# Side-chain replacements in a minibinder against a PilZ domain-containing protein

The target is a PilZ domain-containing protein from Pseudomonas.

Target sequence: MSQTYQGTASVLLASRHLGVEPDECLNENVTVRLSESGTPTIARLEVDQPVQWPGHANHVEVRLPDGSVVKGVIVEINRQAEHAAWLTFSLDD

Starting binder sequence: QEFETVEEMLEFMEKESKKYYERSENLYYYYEHFVKLRNKGASDRMLREEFDEFYKVYRKFIRLLAQ

Predicted starting complex, target first:
């Protein structure tokens, strides 16, 4: 039950912490590779370009061209590559 | 494992978030926010809620490491 998408998407990165105003960075037309696994439901987002990150980012929303949205709480972040990053997140539901 | 006191919660978050900072820097963000809430005098209930959010992410991260 794995799904993979490769193409452009909108990527919203957010900082949402208890008692604090959310901080959001919307990134349009990002080239991504998005893959999901079903047990536990974890998604991996890879981006091939620099994106804007809020301070203390802990949420991500990916809007696909068909209008569907994949979103959740960030579990891992890897930003050590100069022009590429990946993250994993736990799907909301 | 039960975490009954704010001090127990704080010690766990500090240790684990620093240990895993390179792989999951957002665990450290929850730890920092917990400290800020505590310094502002947040209730034990609010501190417990923040710890629970940390712990949810922590468990998912540990499962990924085990794979």
């Amino acid at each position: 039950m794995s799904q993979t998408y490769q193409g452009t998407a909108s990527v919203l990165l957010a900082s949402r912490h208890l008692g604090v105003e959310p901080d959001e960075c919307l990134n349009e037309n990002v080239t991504v590779r998005l893959s999901e696994s079903g047990t536990p439901t974890i998604a991996r987002l890879e981006v091939d370009q620099p994106v804007q990150w809020p301070g203390h980012a802990n949420h991500v929303e990916v809007r696909l061209p068909d209008g569907s949205v994949v979103k959740g709480v960030i579990v891992e972040i890897n930003r050590q590559a100069e022009h590429a990053a990946w993250l994993t997140f736990s799907l909301d539901d | 494992q039960e975490f009954e006191t704010v001090e127990e919660m704080l010690e766990f978050m500090e240790k684990e978030s620093k240990k895993y900072y390179e792989r999951s820097e957002n665990l450290y963000y929850y730890y920092e926010h917990f400290v800020k809430l505590r310094n502002k005098g947040a209730s034990d209930r609010m501190l417990r809620e923040e710890f629970d959010e940390f712990y949810k992410v922590y468990r998912k991260f540990i499962r990924l490491l085990a794979q």

All structures and outcomes described here are computed predictions, untested by experiment.

## 1. Glu22 and Phe61

The first mutant has threonine in place of the binder's Glu22, which makes no lasting target contact, and tyrosine in place of Phe61, which rests against target Val75 and Glu76. Predicted binding is reduced, and the starting design remains the incumbent. No reliable bound arrangement emerges, and neither replacement can be blamed individually.

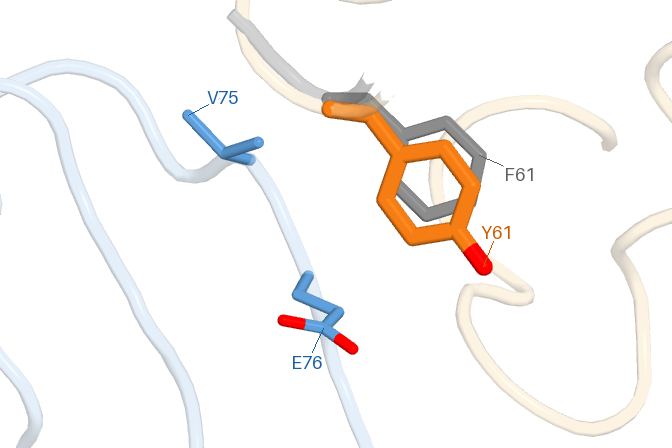
Tyrosine in place of Phe61 near target Val75 and Glu76, with the old side chain gray, the new one orange and target residues blue. In every panel, a dashed line is a polar contact in that particular model; the description keeps to bonds found in a majority of the models.

## 2. Tyr29

Proline stands in place of Tyr29, which lies against target His56 and Ala57. The replacement is predicted to be damaging, and the binder cannot be placed with confidence. Proline removes the aromatic ring and may also distort the second helix.

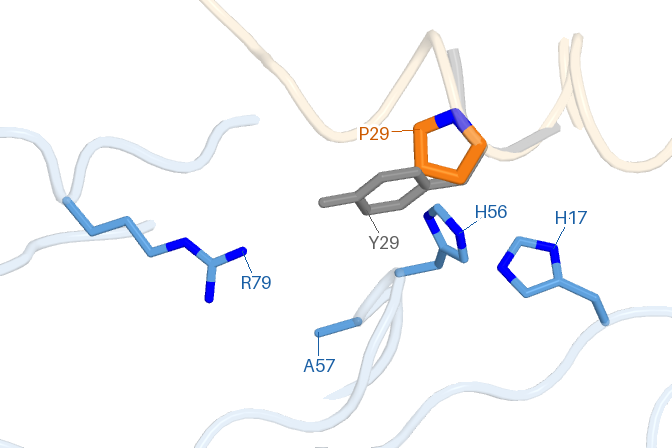
Proline in place of Tyr29, near target His56 and Ala57.

## 3. Asn26

Early in the second helix, Asn26 touches target Ile74 and hydrogen-bonds to its backbone. With valine in its place, the modelled interface improves greatly, and this mutant becomes the incumbent. Val26 nestles against target Asn58, Ile74 and Ile77, suggesting that nonpolar packing on these strands is worth more than the hydrogen bond.

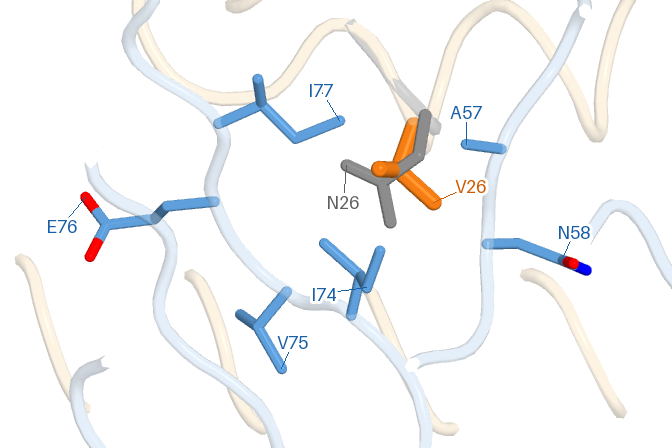
Valine in place of Asn26, near target Asn58, Ile74 and Ile77.

## 4. Arg23 and Tyr30

This mutant has lysine in place of Arg23, which forms a salt bridge with target Glu76, and asparagine in place of Tyr30, which contacts target His17 and hydrogen-bonds to Asn58. A large predicted loss follows, leaving the binding geometry uncertain. Since lysine preserves the charge, the missing ring is the likelier cause, though the replacements are not separated.

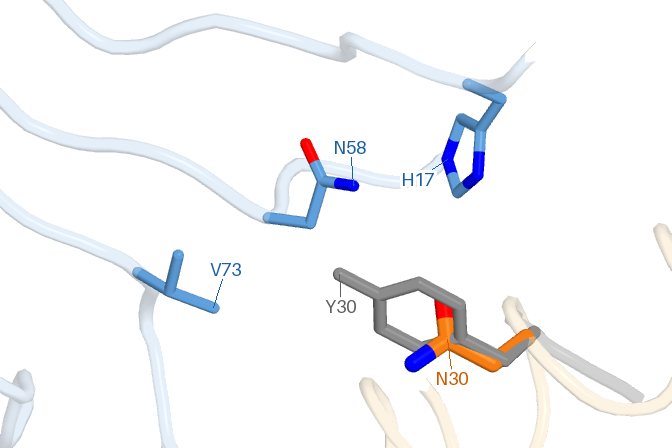
Asparagine in place of Tyr30, near target His17, Asn58 and Val73.

## 5. His33 and Lys60

Asparagine in place of His33 accompanies isoleucine in place of Lys60. The histidine touches target His17 and Val20 and hydrogen-bonds to the Leu18 backbone; the lysine touches target Val75 and hydrogen-bonds to Ser90. Predicted binding is improved, and both replacements enter the incumbent.

Asn33 keeps the backbone bond, while Ile60 offers target Val75 a wholly nonpolar partner. Binder Leu37 and Glu50 now reach target Leu18, and binder Val57 reaches target Val75. This wider packing may explain the gain, which belongs to the pair.

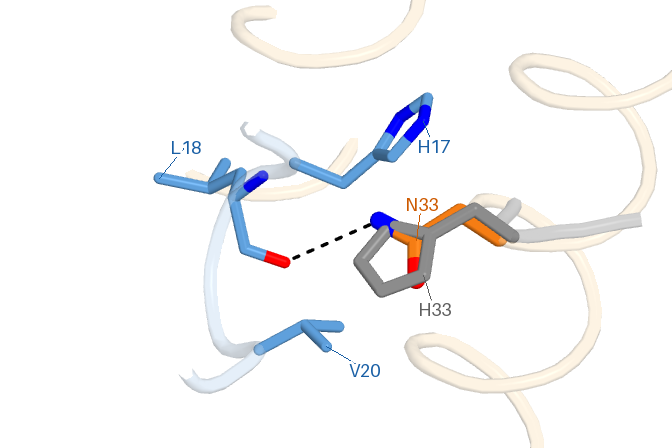
Asparagine in place of His33, near target His17, Leu18 and Val20.

## 6. Glu49

Tryptophan goes in place of Glu49, a third-helix residue that only grazes target Leu18. Predicted binding is essentially unchanged, and the incumbent stays. The ring does lean on the leucine, but perhaps adds little where other binder residues already cover it.

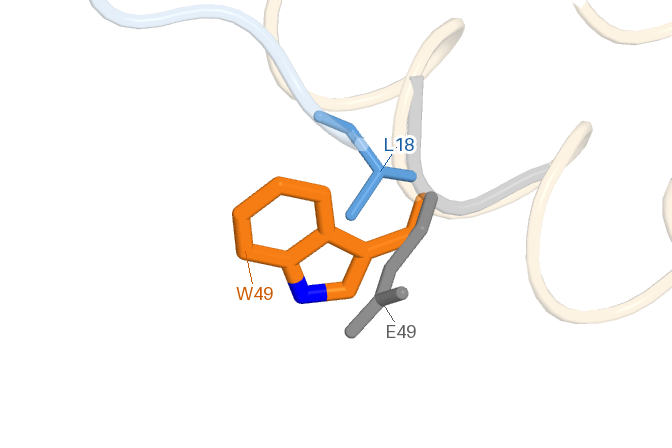
Tryptophan in place of Glu49, near target Leu18.

## 7. Asn33

Leucine is tried in place of Asn33, which hydrogen-bonds to the backbone of target Leu18. The modelled interface deteriorates. Leu33 contacts target His17, Val20 and His56, while binder Val26 loses target Ile74 and Ile77. The backbone bond, which histidine and asparagine both supply, probably helps position this helix.

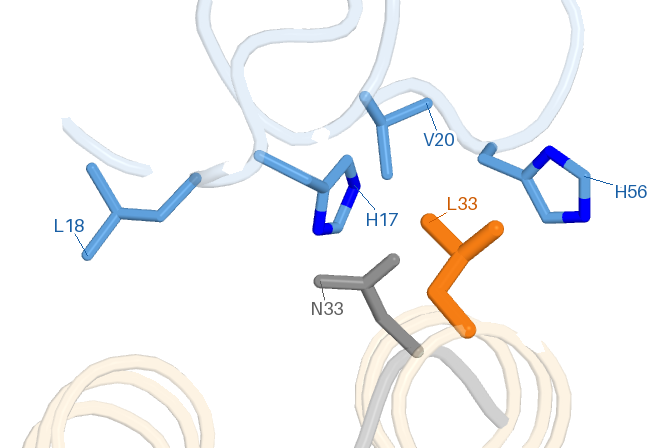
Leucine in place of Asn33, near target His17, Leu18, Val20 and His56.

## 8. Glu32

The binder's Glu32 hydrogen-bonds to target His56. Histidine in its place is predicted to be tolerated, without displacing the incumbent. The new ring sits against the same target residue, so packing appears to substitute for the polar contact.

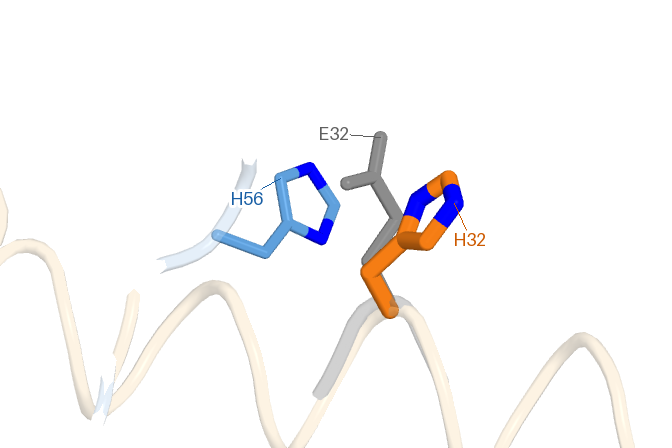
Histidine in place of Glu32, near target His56.

## 9. Tyr29

Here isoleucine is in place of Tyr29, whose ring spans target His56 and Ala57. The mutant is far inferior by the score. Ile29 reaches only the histidine; binder Val26 and Tyr30 also lose their packing against target Asn58, and binder Glu25 against target Ile77. A broad aromatic side chain seems to seat this whole stretch of helix.

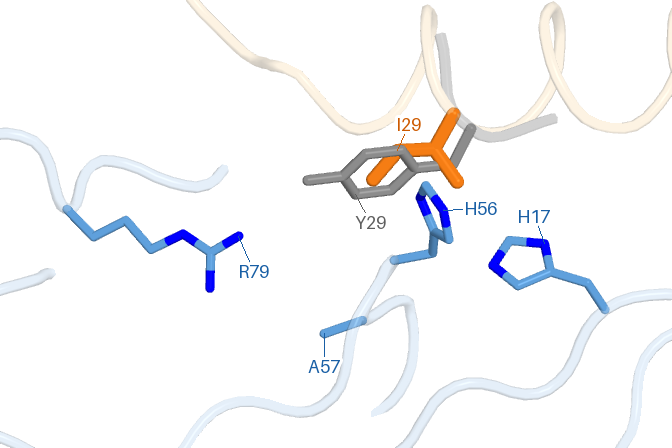
Isoleucine in place of Tyr29, near target His56 and Ala57.

## 10. Glu50

Valine appears in place of Glu50, a neighbor of target Leu18. There is no clear predicted gain or loss, and glutamate is retained. Val50 still meets the leucine, which gains binder Glu53 but loses binder Leu37 and Met46, so packing seems merely redistributed.

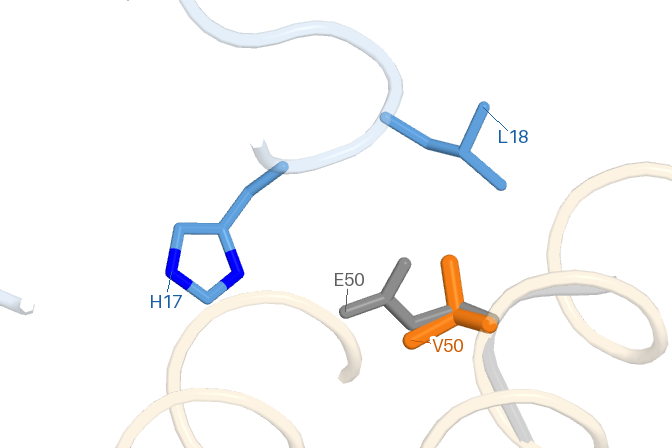
Valine in place of Glu50, near target His17 and Leu18.

## 11. Glu49

This mutant carries arginine in place of Glu49, at the fringe of target Leu18. It is about level with the incumbent by the score and is not kept. Arginine lies against the leucine as tryptophan does, again suggesting that extra contact here has little value.

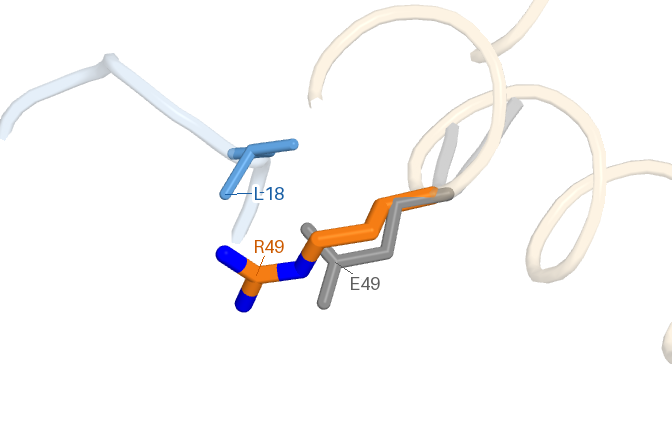
Arginine in place of Glu49, near target Leu18.

## 12. Tyr30

Glutamine stands in place of Tyr30, which rests on target His17 and Asn58 and hydrogen-bonds to the latter. The result is a predicted loss. Gln30 finds no stable partner, and binder Glu32 loses its bond to target His56. A flexible amide apparently cannot match tyrosine's reach and flat surface.

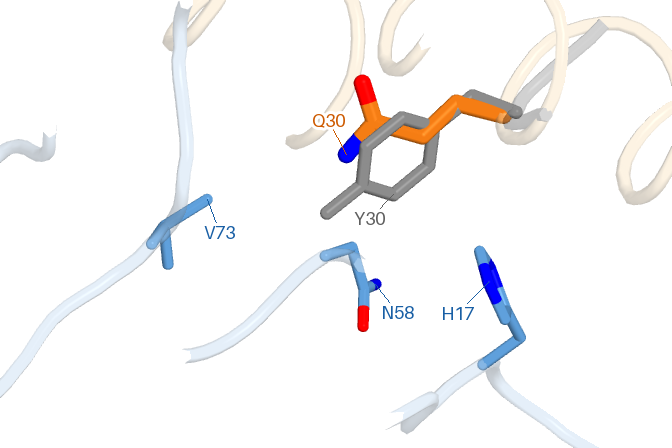
Glutamine in place of Tyr30, near target His17, Asn58 and Val73.

## 13. Lys36

The binder's Lys36 just brushes target His56. With asparagine in its place, predicted binding is much the same, and the incumbent stands. Asn36 makes only glancing contact with target Val20, consistent with a peripheral position.

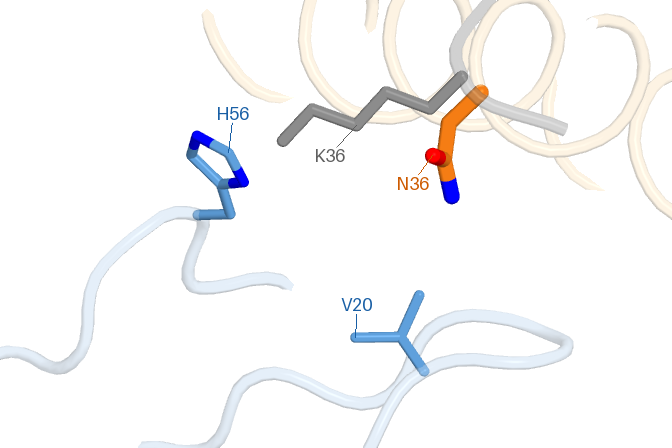
Asparagine in place of Lys36, near target Val20 and His56.

## 14. Glu25

Proline goes in place of Glu25, which touches target Ile77 and forms a salt bridge with Arg79. The replacement is predicted to be advantageous and joins the incumbent. Pro25 gives up the salt bridge but stays against target Ile77, whose backbone now hydrogen-bonds to that of binder Arg23. Binder Val57 also gains target Val73. Unlike position 29, this site begins the helix, where proline is readily accommodated and may steady the preceding loop.

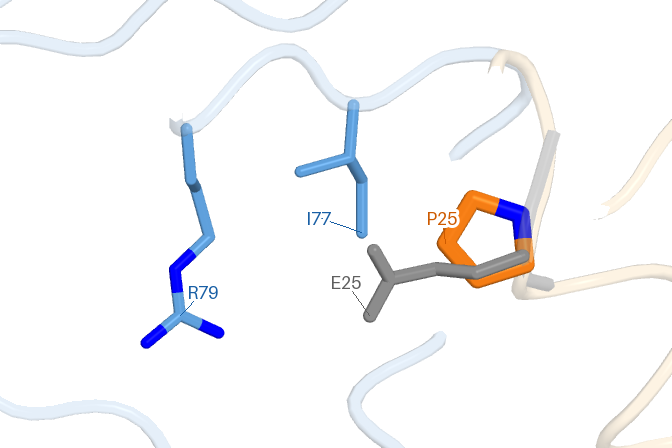
Proline in place of Glu25, near target Ile77 and Arg79.

## 15. Leu64

Lysine is tried in place of Leu64, which leans on target Glu76. The modelled interface fares about equally, and leucine stays. Lys64 preserves the contact and adds a salt bridge to that glutamate, a benefit perhaps offset by the cost of stripping water from the charges.

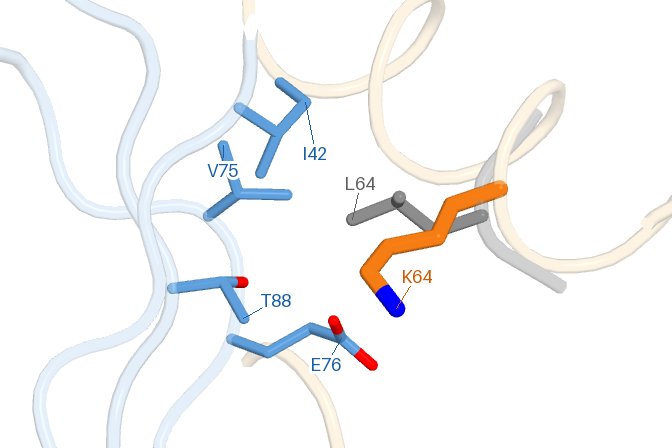
Lysine in place of Leu64, near target Ile42, Val75, Glu76 and Thr88.

## 16. Glu50 and Glu53

Valine in place of Glu50, which contacts target Leu18, is combined with tyrosine in place of Glu53, which has no persistent target partner. Predicted binding is effectively unchanged, and neither is adopted. Val50 keeps the leucine contact and Tyr53 remains unengaged, so the pair probably offers nothing new.

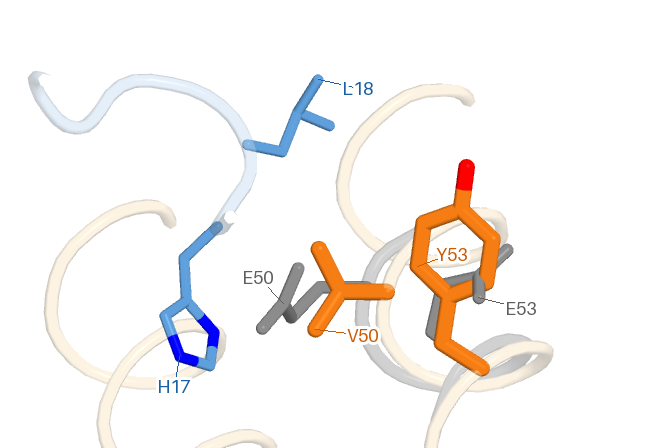
Valine in place of Glu50 and tyrosine in place of Glu53, with target His17 and Leu18.

## What the predictions favor

The best design carries Pro25, Val26, Asn33 and Ile60. It is far superior to the start by the score, and its interface is confidently modelled.

Final binder sequence: QEFETVEEMLEFMEKESKKYYERSPVLYYYYENFVKLRNKGASDRMLREEFDEFYKVYRIFIRLLAQ

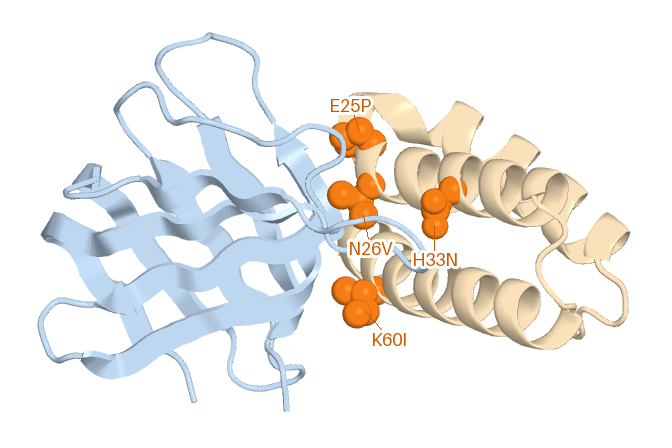
The final complex, with the target pale blue, the binder pale orange and side chains that differ from the start as orange spheres.

Along the target strand from Val73 to Ile77, the predictions favor nonpolar packing from binder Pro25, Val26, Val57, Ile60 and Phe61, with the clearest gain from valine at 26. Binder Arg23 and Ser24 add hydrogen bonds to this strand's backbone, and the arginine pairs with target Glu76.

Facing the target's loops and Asn58, they favor tyrosines at binder positions 29 and 30, and a hydrogen-bonding side chain at 33 for the backbone of target Leu18. The replacements tried at binder positions 32, 36, 49, 50, 53 and 64 make little predicted difference, even when they add contacts. The changes to avoid, by these models, are trading either tyrosine for a smaller nonaromatic residue, placing proline at 29 within the helix, and exchanging the backbone bond at 33 for hydrophobic bulk.